Designing a minibinder against an archaeal DUF3860 protein

The target is a DUF3860 domain-containing protein from Archaea, and the sequence used here may be a single domain of it.

Target sequence: MRRRWTQGRVQSMKDAQKIIGWIKENNSLSTREIITRLKKENMDIQAHVLNRALVKSPFIRVKEKKEVNGKSVTIWEFFSEV

Starting binder, a helical miniprotein of 63 residues: MSRKEIDKEIERAMKSKMYRLKSLLRRLKESGKASEEDISFVEDAIEYALAEMLAFLIEIGRQ

Here is the predicted structure of the unmutated complex.
């Protein structure tokens, strides 16, 4: 149990660092784009889990919401300014 | 205290740390006396704290 939690914590930290870096490098990304990139690295995070985490994270905010094929798509950006 | 209450307390503490670091960064930039190394150090600390919070939120959200 504890060893699994420790490995999960390390992997979650690595995933978080990648997500933040990708958002910063690309000036913005959608939730779907982040999920796609994580899957290419064998990481499976459900969209609702990622969305809730991004909503609660300081310095990450919704840049805009777009409608694609009748579906709302959230675009995330990193912000470091007031 | 329930698991949910513990998680909320941890989240609150992590947010508080991030807001304090943001306030420090702003003051350093406005002072005109902080070196680029000082600013970079605090910026790195903020990014690391953000990663910790995001990792925590993802992990508890999987449960």
């Amino acid at each position: 149990m504890r060893r699994r939690w420790t490995q999960g914590r390390v992997q979650s930290m690595k995933d978080a660092q990648k997500i933040i870096g990708w958002i910063k490098e690309n000036n913005s990304l959608s939730t779907r784009e982040i999920i796609t990139r994580l899957k290419k690295e064998n990481m499976d995070i459900q969209a609702h889990v990622l969305n809730r985490a991004l909503v609660k994270s300081p310095f990450i905010r919704v840049k805009e919401k777009k409608e694609v094929n009748g579906k709302s798509v959230t675009i995330w950006e990193f912000f470091s300014e007031v | 205290m329930s698991r949910k209450e513990i998680d909320k307390e941890i989240e609150r503490a992590m947010k508080s740390k991030m807001y304090r670091l943001k306030s420090l960064l702003r003051r350093l930039k406005e002072s005109g006396k902080a070196s680029e190394e000082d600013i970079s150090f605090v910026e790195d600390a903020i990014e690391y704290a953000l990663a910790e919070m995001l990792a925590f939120l993802i992990e508890i959200g999987r449960q």

The site on the target combines a largely nonpolar helical surface, including Met13, Ala16, Ile19, Ile20 and Ala53, with a loop bearing Pro58 and Phe59. Target Lys24 and Lys56 add positive charges. The binder's first helix lies against the loop, while its second covers the helical surface.

Every structure and binding effect described here is a computer prediction, with nothing measured. Each variant is made from the best design so far, called the template, and a mutation is carried forward only if it improves on that template.

1. The mutation p.Lys29Arg exchanges one basic side chain for another at a first-helix position with no stable hold on the target. In this variant, binding is predicted to be about as strong as in the template. Arginine finds no lasting partner either, and keeping the same charge away from the main contacts probably changes little.

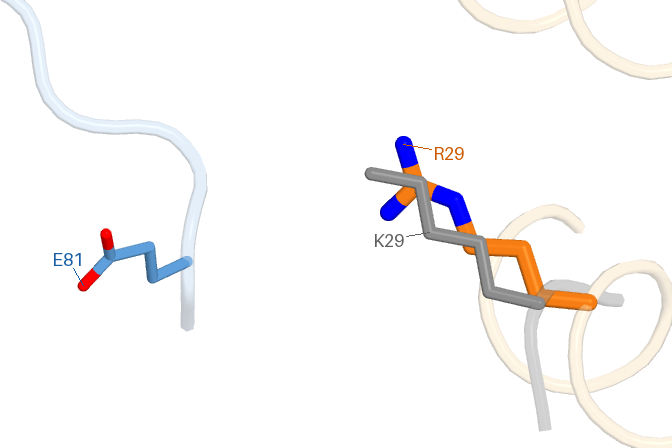
The p.Lys29Arg mutation, with the old side chain in gray, the new one in orange and target Glu81 in blue. The close-ups each come from a single predicted structure, whose polar contacts are dashed; the text follows the consensus of the predictions, so the two can differ.

2. In the second helix, p.Ala51Met enlarges a residue that rests against target Met13 and Gln17. In this model, the mutation appears to leave the binder no better or worse at binding the target. Methionine keeps those neighbors and reaches target Ile20, but binder Glu47 loses its contact with Ile20, so gain and loss may cancel.

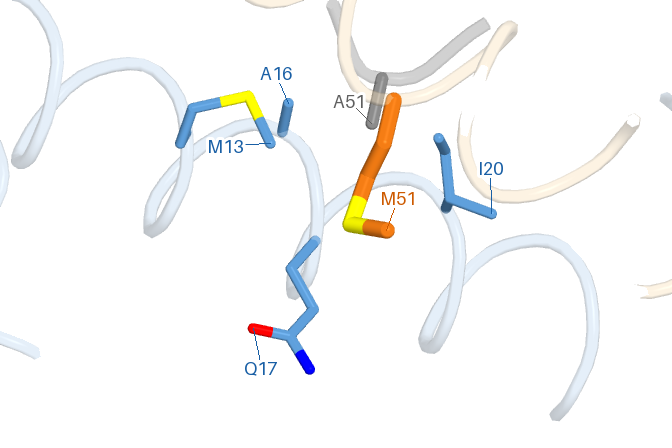
The p.Ala51Met mutation beside target Met13, Ala16, Gln17 and Ile20.

3. At the same position, p.Ala51Gly removes the methyl group that meets target Met13 and Gln17. For this mutation, the model expects binding to hold. Glycine only grazes target Met13, Ala16 and Ile20, while binder Arg62 gains a hydrogen bond to the backbone of target Asp44. Since both glycine and methionine are tolerated, size seems to matter little here.

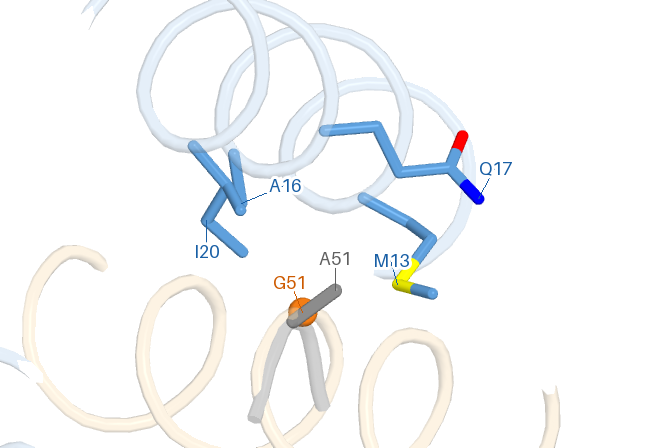
The p.Ala51Gly mutation with target Met13, Ala16, Gln17 and Ile20.

4. The mutation p.Leu54Tyr replaces a second-helix leucine nestled among target Ala16, Ile19, Ile20 and Ala53. In this variant, predicted binding is far weaker than in the template. The binder can no longer be placed reliably, so its new contacts are unknown. A plausible explanation is that tyrosine's rigid ring and polar hydroxyl fit poorly in a nonpolar hollow that accommodates leucine.

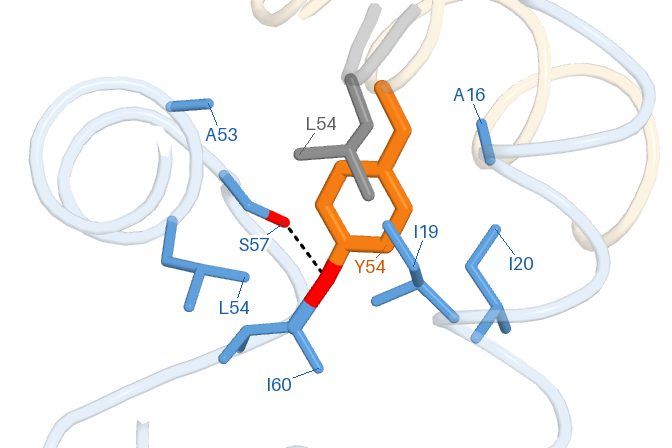
The p.Leu54Tyr mutation among target residues including Ala16, Ile19, Ile20 and Ala53.

5. In the first helix, p.Tyr19Leu replaces a ring that just brushes target Pro58. In this model, the binder appears to bind about as well as before. Leucine makes no consistent contact, and binder Lys22 now meets target Val82. The tyrosine's light touch probably contributes little in this template.

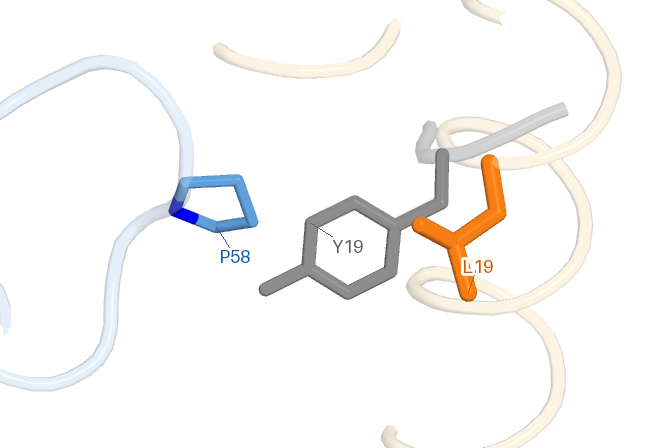
The p.Tyr19Leu mutation near target Pro58.

6. The mutation p.Lys15Phe puts an aromatic ring where a first-helix lysine skims target Lys56 and Pro58. The model expects binding to stay level. Phenylalanine settles against Pro58, while binder Glu11 loses its packing against target Lys56. Aromatic rings often pair well with proline, but here the result may simply be one contact traded for another.

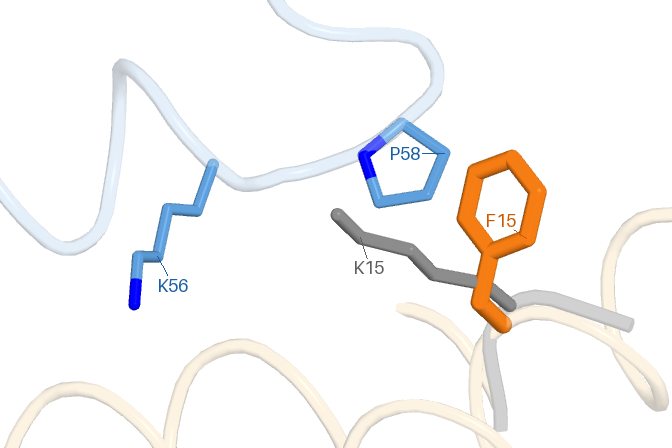
The p.Lys15Phe mutation with target Lys56 and Pro58.

7. Also in the first helix, p.Met18Arg replaces a methionine lying against target Pro58 and Phe59. In this variant, the computed association with the target is much weaker than in the template. No dependable bound arrangement emerges. Covering a charged group with these nonpolar residues would strip it of water without supplying a partner, which likely explains the loss.

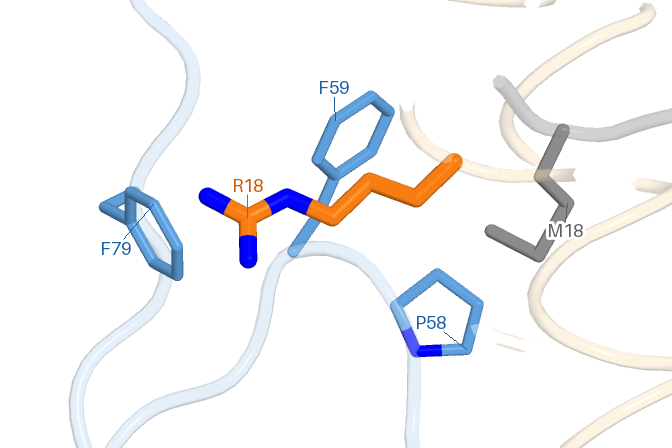
The p.Met18Arg mutation with target Pro58, Phe59 and Phe79.

8. The mutation p.Lys15Ser substitutes a short polar residue for the lysine that lightly touches target Lys56 and Pro58. In this model, it appears to make the binder neither better nor worse. Serine only brushes Pro58. Elsewhere, binder Arg62 gains a hydrogen bond to the target Asp44 backbone, and binder Glu47 slips off target Ile20. With lysine, phenylalanine and serine faring alike, position 15 looks peripheral.

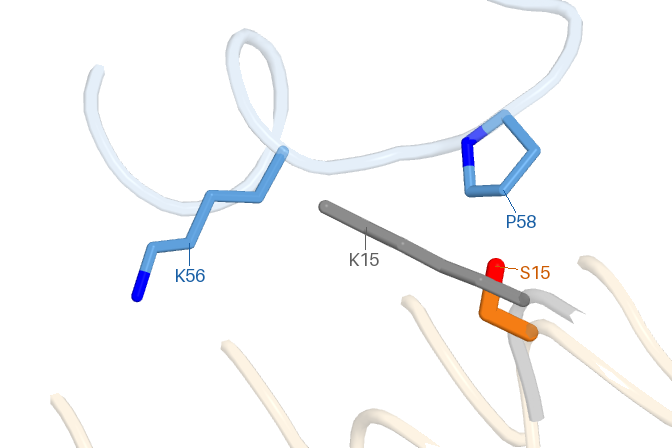
The p.Lys15Ser mutation near target Lys56 and Pro58.

9. In the second helix, p.Tyr48Met swaps a ring that leans on target Met13 for a flexible chain. For this mutation, the model expects binding to hold steady. Methionine makes only glancing contact with target Met13 and Gln17, which suggests that the tyrosine's closer packing is dispensable.

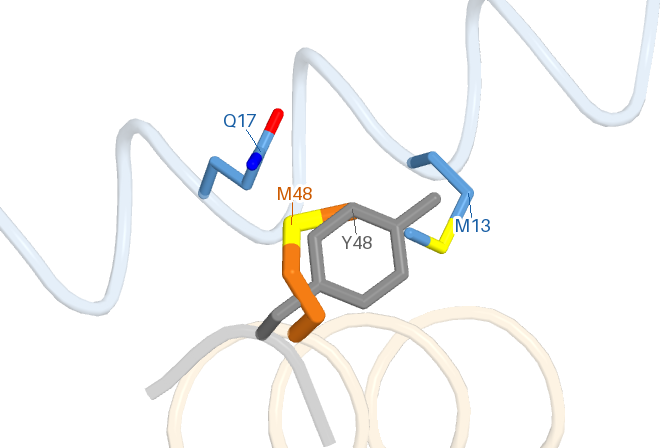
The p.Tyr48Met mutation beside target Met13 and Gln17.

10. The mutation p.Ala45Glu adds a negative charge at a second-helix position that has no regular contact with the target. In this variant, predicted binding roughly matches the template's. The new glutamate also stays unengaged, which probably explains the tolerance. Nearby, binder Glu47 shifts its packing from target Ile20 to Lys24, and farther off, binder Glu11 stops packing against target Lys56.

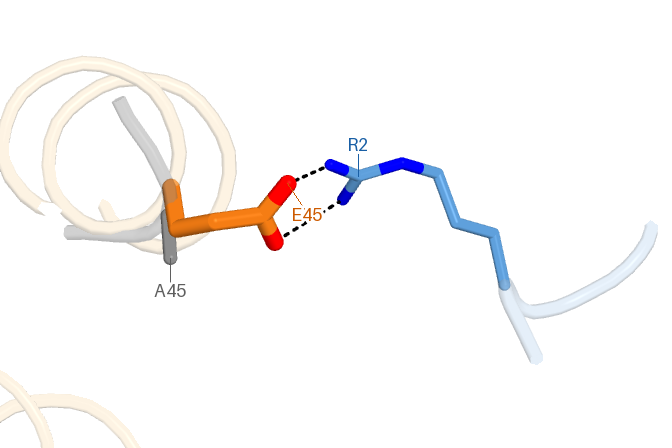
The p.Ala45Glu mutation with target Arg2.

11. The mutation p.Leu54Asp places a short acidic side chain where the binder's leucine meets target Ala16, Ile19, Ile20 and Ala53. In this model, it appears to leave the binder far worse at binding the target. The complex is too uncertain for contacts to be read. Aspartate presumably gives up hydrophobic packing while bringing charge into a nonpolar patch. Taken with the tyrosine result, this suggests that both shape and nonpolar character matter here.

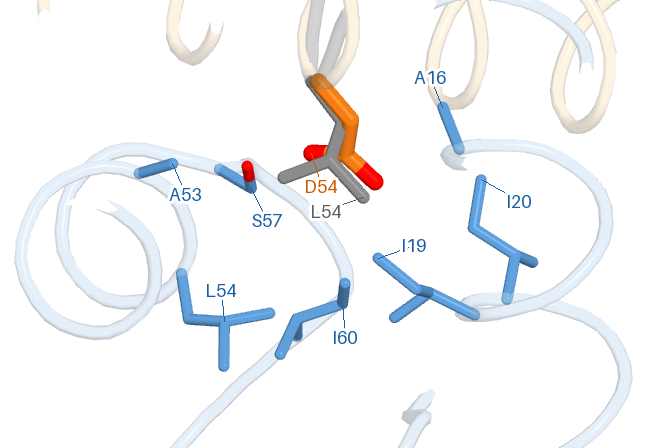
The p.Leu54Asp variant laid onto the template's pose, with target residues including Ala16, Ile19, Ile20 and Ala53.

12. In the first helix, p.Lys22Ala shortens a lysine that lies against target Phe59. For this mutation, the model expects binding to rise, and the variant becomes the template. Alanine still contacts Phe59. The benefit may come from keeping that contact without holding a flexible, charged chain beside a nonpolar surface, and alanine's preference for helices could also help.

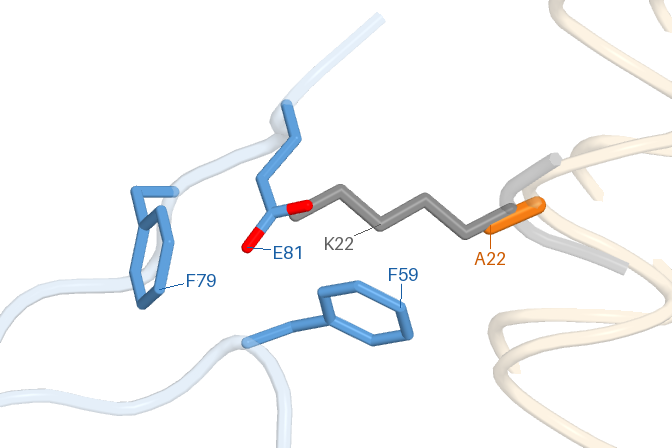
The p.Lys22Ala mutation with target Phe59, Phe79 and Glu81.

13. The mutation p.Glu47Trp replaces a second-helix glutamate that touches target Ile20 and forms a salt bridge with target Lys24. In this variant, modelled binding is about as strong as in the template. Tryptophan keeps the Ile20 contact but gives up the salt bridge. Binder Arg62 gains a hydrogen bond to the target Asp44 backbone, and binder Ala51 loses its packing against target Ala16. The salt bridge may be worth little, or these changes may offset one another.

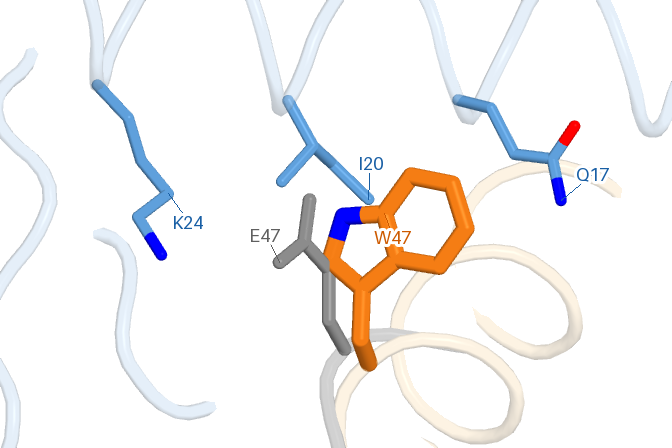
The p.Glu47Trp mutation beside target Gln17, Ile20 and Lys24.

14. Near the end of the second helix, p.Arg62Gln replaces an arginine in loose contact with target Ser12, Asp44, Ile45 and Val49. In this model, the binder's grip appears essentially unchanged. Glutamine sits more closely against Ile45 and Val49, but packing by a polar side chain at the helix tip seems to add little.

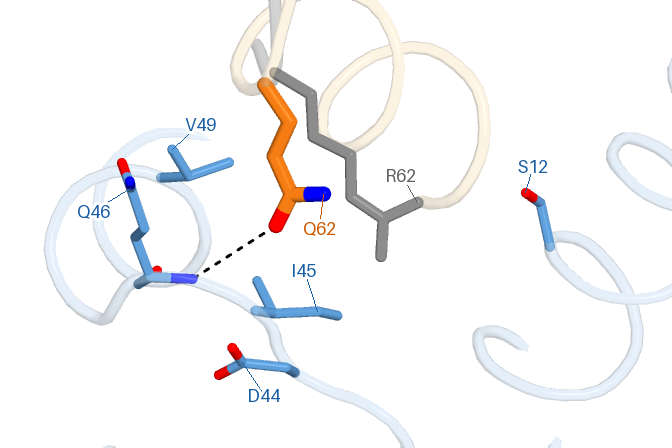
The p.Arg62Gln mutation with target Ser12, Asp44, Ile45, Gln46 and Val49.

15. The mutation p.Ala22Tyr puts a large ring in place of the template's alanine next to target Phe59. The model expects binding to hold, so alanine stays. Tyrosine contacts target Phe59, Glu81 and Val82, and the hydrogen bond from binder Arg62 to target Asp44 appears again. Because a bulky residue does as well as a small one, the earlier gain at position 22 probably owes more to removing lysine than to making room.

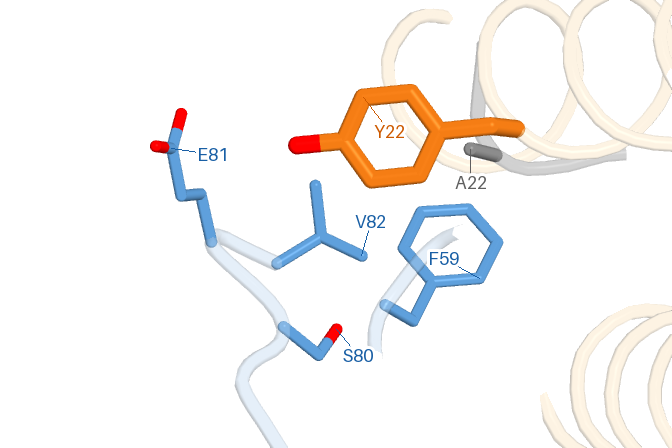
The p.Ala22Tyr mutation with target Phe59, Ser80, Glu81 and Val82.

16. The mutation p.Glu47Gln removes the charge, while nearly keeping the shape, of the glutamate that meets target Ile20 and pairs with target Lys24. In this variant, predicted affinity is on a par with the template's. Glutamine only grazes those residues. Binder Lys29 and Arg62 gain hydrogen bonds to the backbones of target Val82 and Asp44, respectively, while binder Ala51 eases off target Ala16. As with tryptophan, the salt bridge appears dispensable.

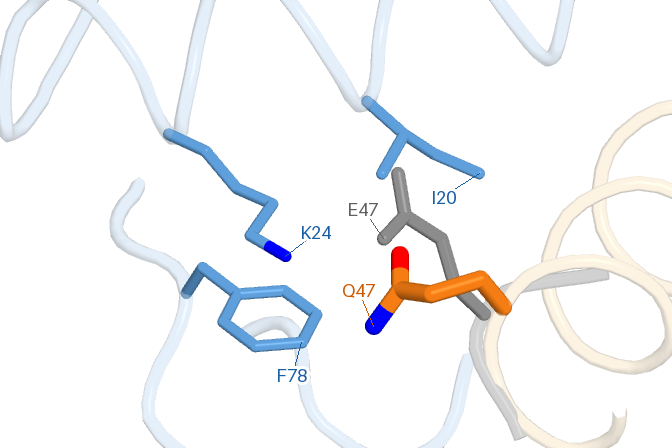
The p.Glu47Gln mutation near target Ile20, Lys24 and Phe78.

17. The mutation p.Met18Ile substitutes a branched nonpolar side chain for the methionine against target Pro58 and Phe59. In this model, it appears to leave the binder far better at binding the target, and the variant becomes the template. Isoleucine touches the same residues, but the surroundings shift. Binder Tyr19 and Leu50 now press against Phe59, with Leu50 leaving target Ile20 and Ile60, and binder Arg62 hydrogen-bonds to the target Asp44 backbone. The shorter, stiffer isoleucine may let both helices close more snugly around the target loop.

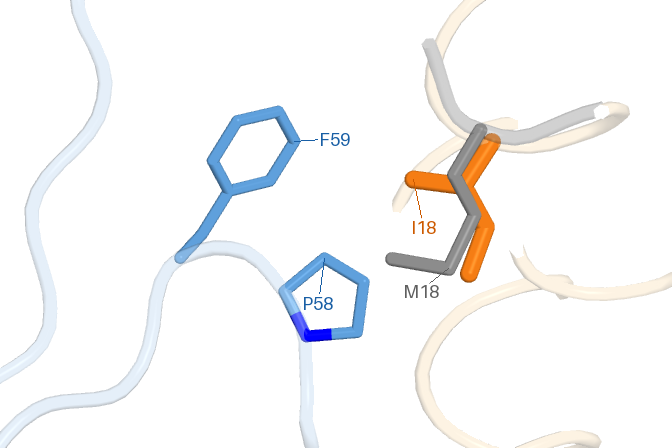
The p.Met18Ile mutation beside target Pro58 and Phe59.

18. In the second helix, p.Met53Trp enlarges another residue that rests on target Pro58. For this mutation, the model expects binding to fall, so methionine stays. Tryptophan contacts target Lys56, Ser57 and Pro58 and forms a hydrogen bond with Ser57. However, binder Tyr19 loses its packing against target Phe59, binder Leu50 trades target Phe78 for Ile20, and binder Arg62 loses its bond to target Asp44. The bulky ring may win local contacts at the expense of the wider fit.

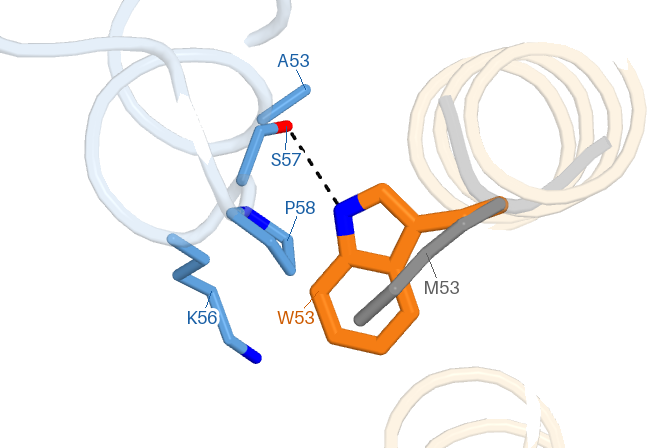
The p.Met53Trp mutation with target Ala53, Lys56, Ser57 and Pro58.

19. The mutation p.Ile60Val trims a second-helix residue that has no persistent contact with the target. In this variant, binding is computed to be about as strong as in the template. Valine likewise stays clear of the target, so the missing carbon probably has little bearing on the interface.

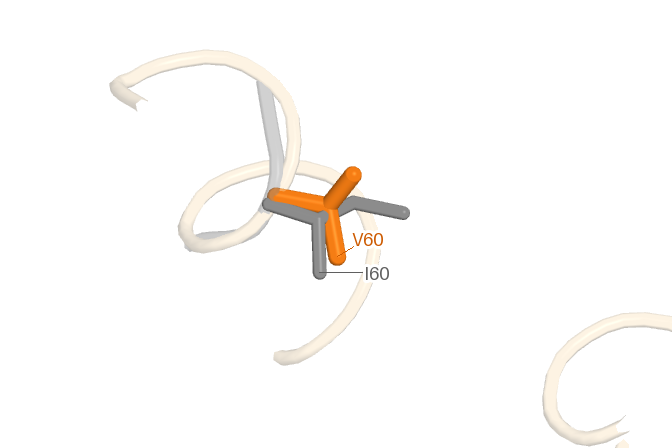
The p.Ile60Val mutation, with no target residue close enough to be drawn.

The best design overall is p.Met18Ile+p.Lys22Ala. It is predicted to bind far better than the starting design, and its interface is modelled with confidence.

Final sequence: MSRKEIDKEIERAMKSKIYRLASLLRRLKESGKASEEDISFVEDAIEYALAEMLAFLIEIGRQ

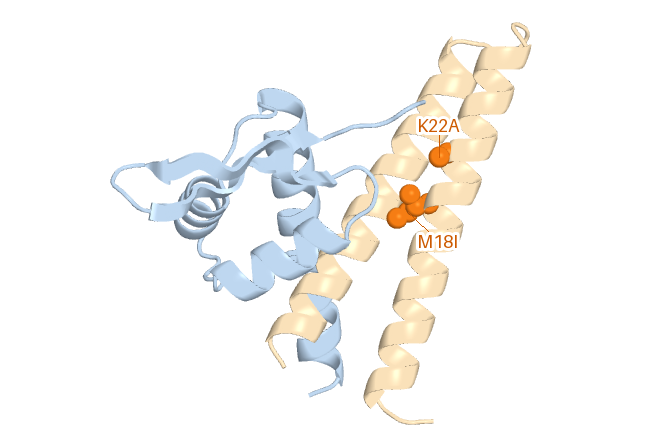
The final complex, with the target in pale blue, the binder in pale orange and the side chains changed by p.Met18Ile+p.Lys22Ala as orange spheres.

The predictions favor a binder that fits nonpolar side chains closely to both the target's helical patch and its loop. At binder position 54, facing target Ala16, Ile19, Ile20 and Ala53, they strongly prefer leucine to bulky tyrosine or charged aspartate. At binder position 18, facing target Pro58 and Phe59, they favor compact, branched isoleucine over methionine, and strongly disfavor arginine. Neighboring position 22 does better with an uncharged residue, whether alanine or tyrosine, than with lysine. Binder Tyr19, Ile46, Leu50 and Met53 complete the packing around the loop, and position 53 is better left as methionine than enlarged to tryptophan.

Binder positions 15, 47, 48, 51 and 62 tolerate the substitutions tried, and neither an added contact there nor the salt bridge to target Lys24 appears decisive. Above all, the predictions favor keeping charge away from binder positions 18, 22 and 54, and avoiding large rings at positions 53 and 54.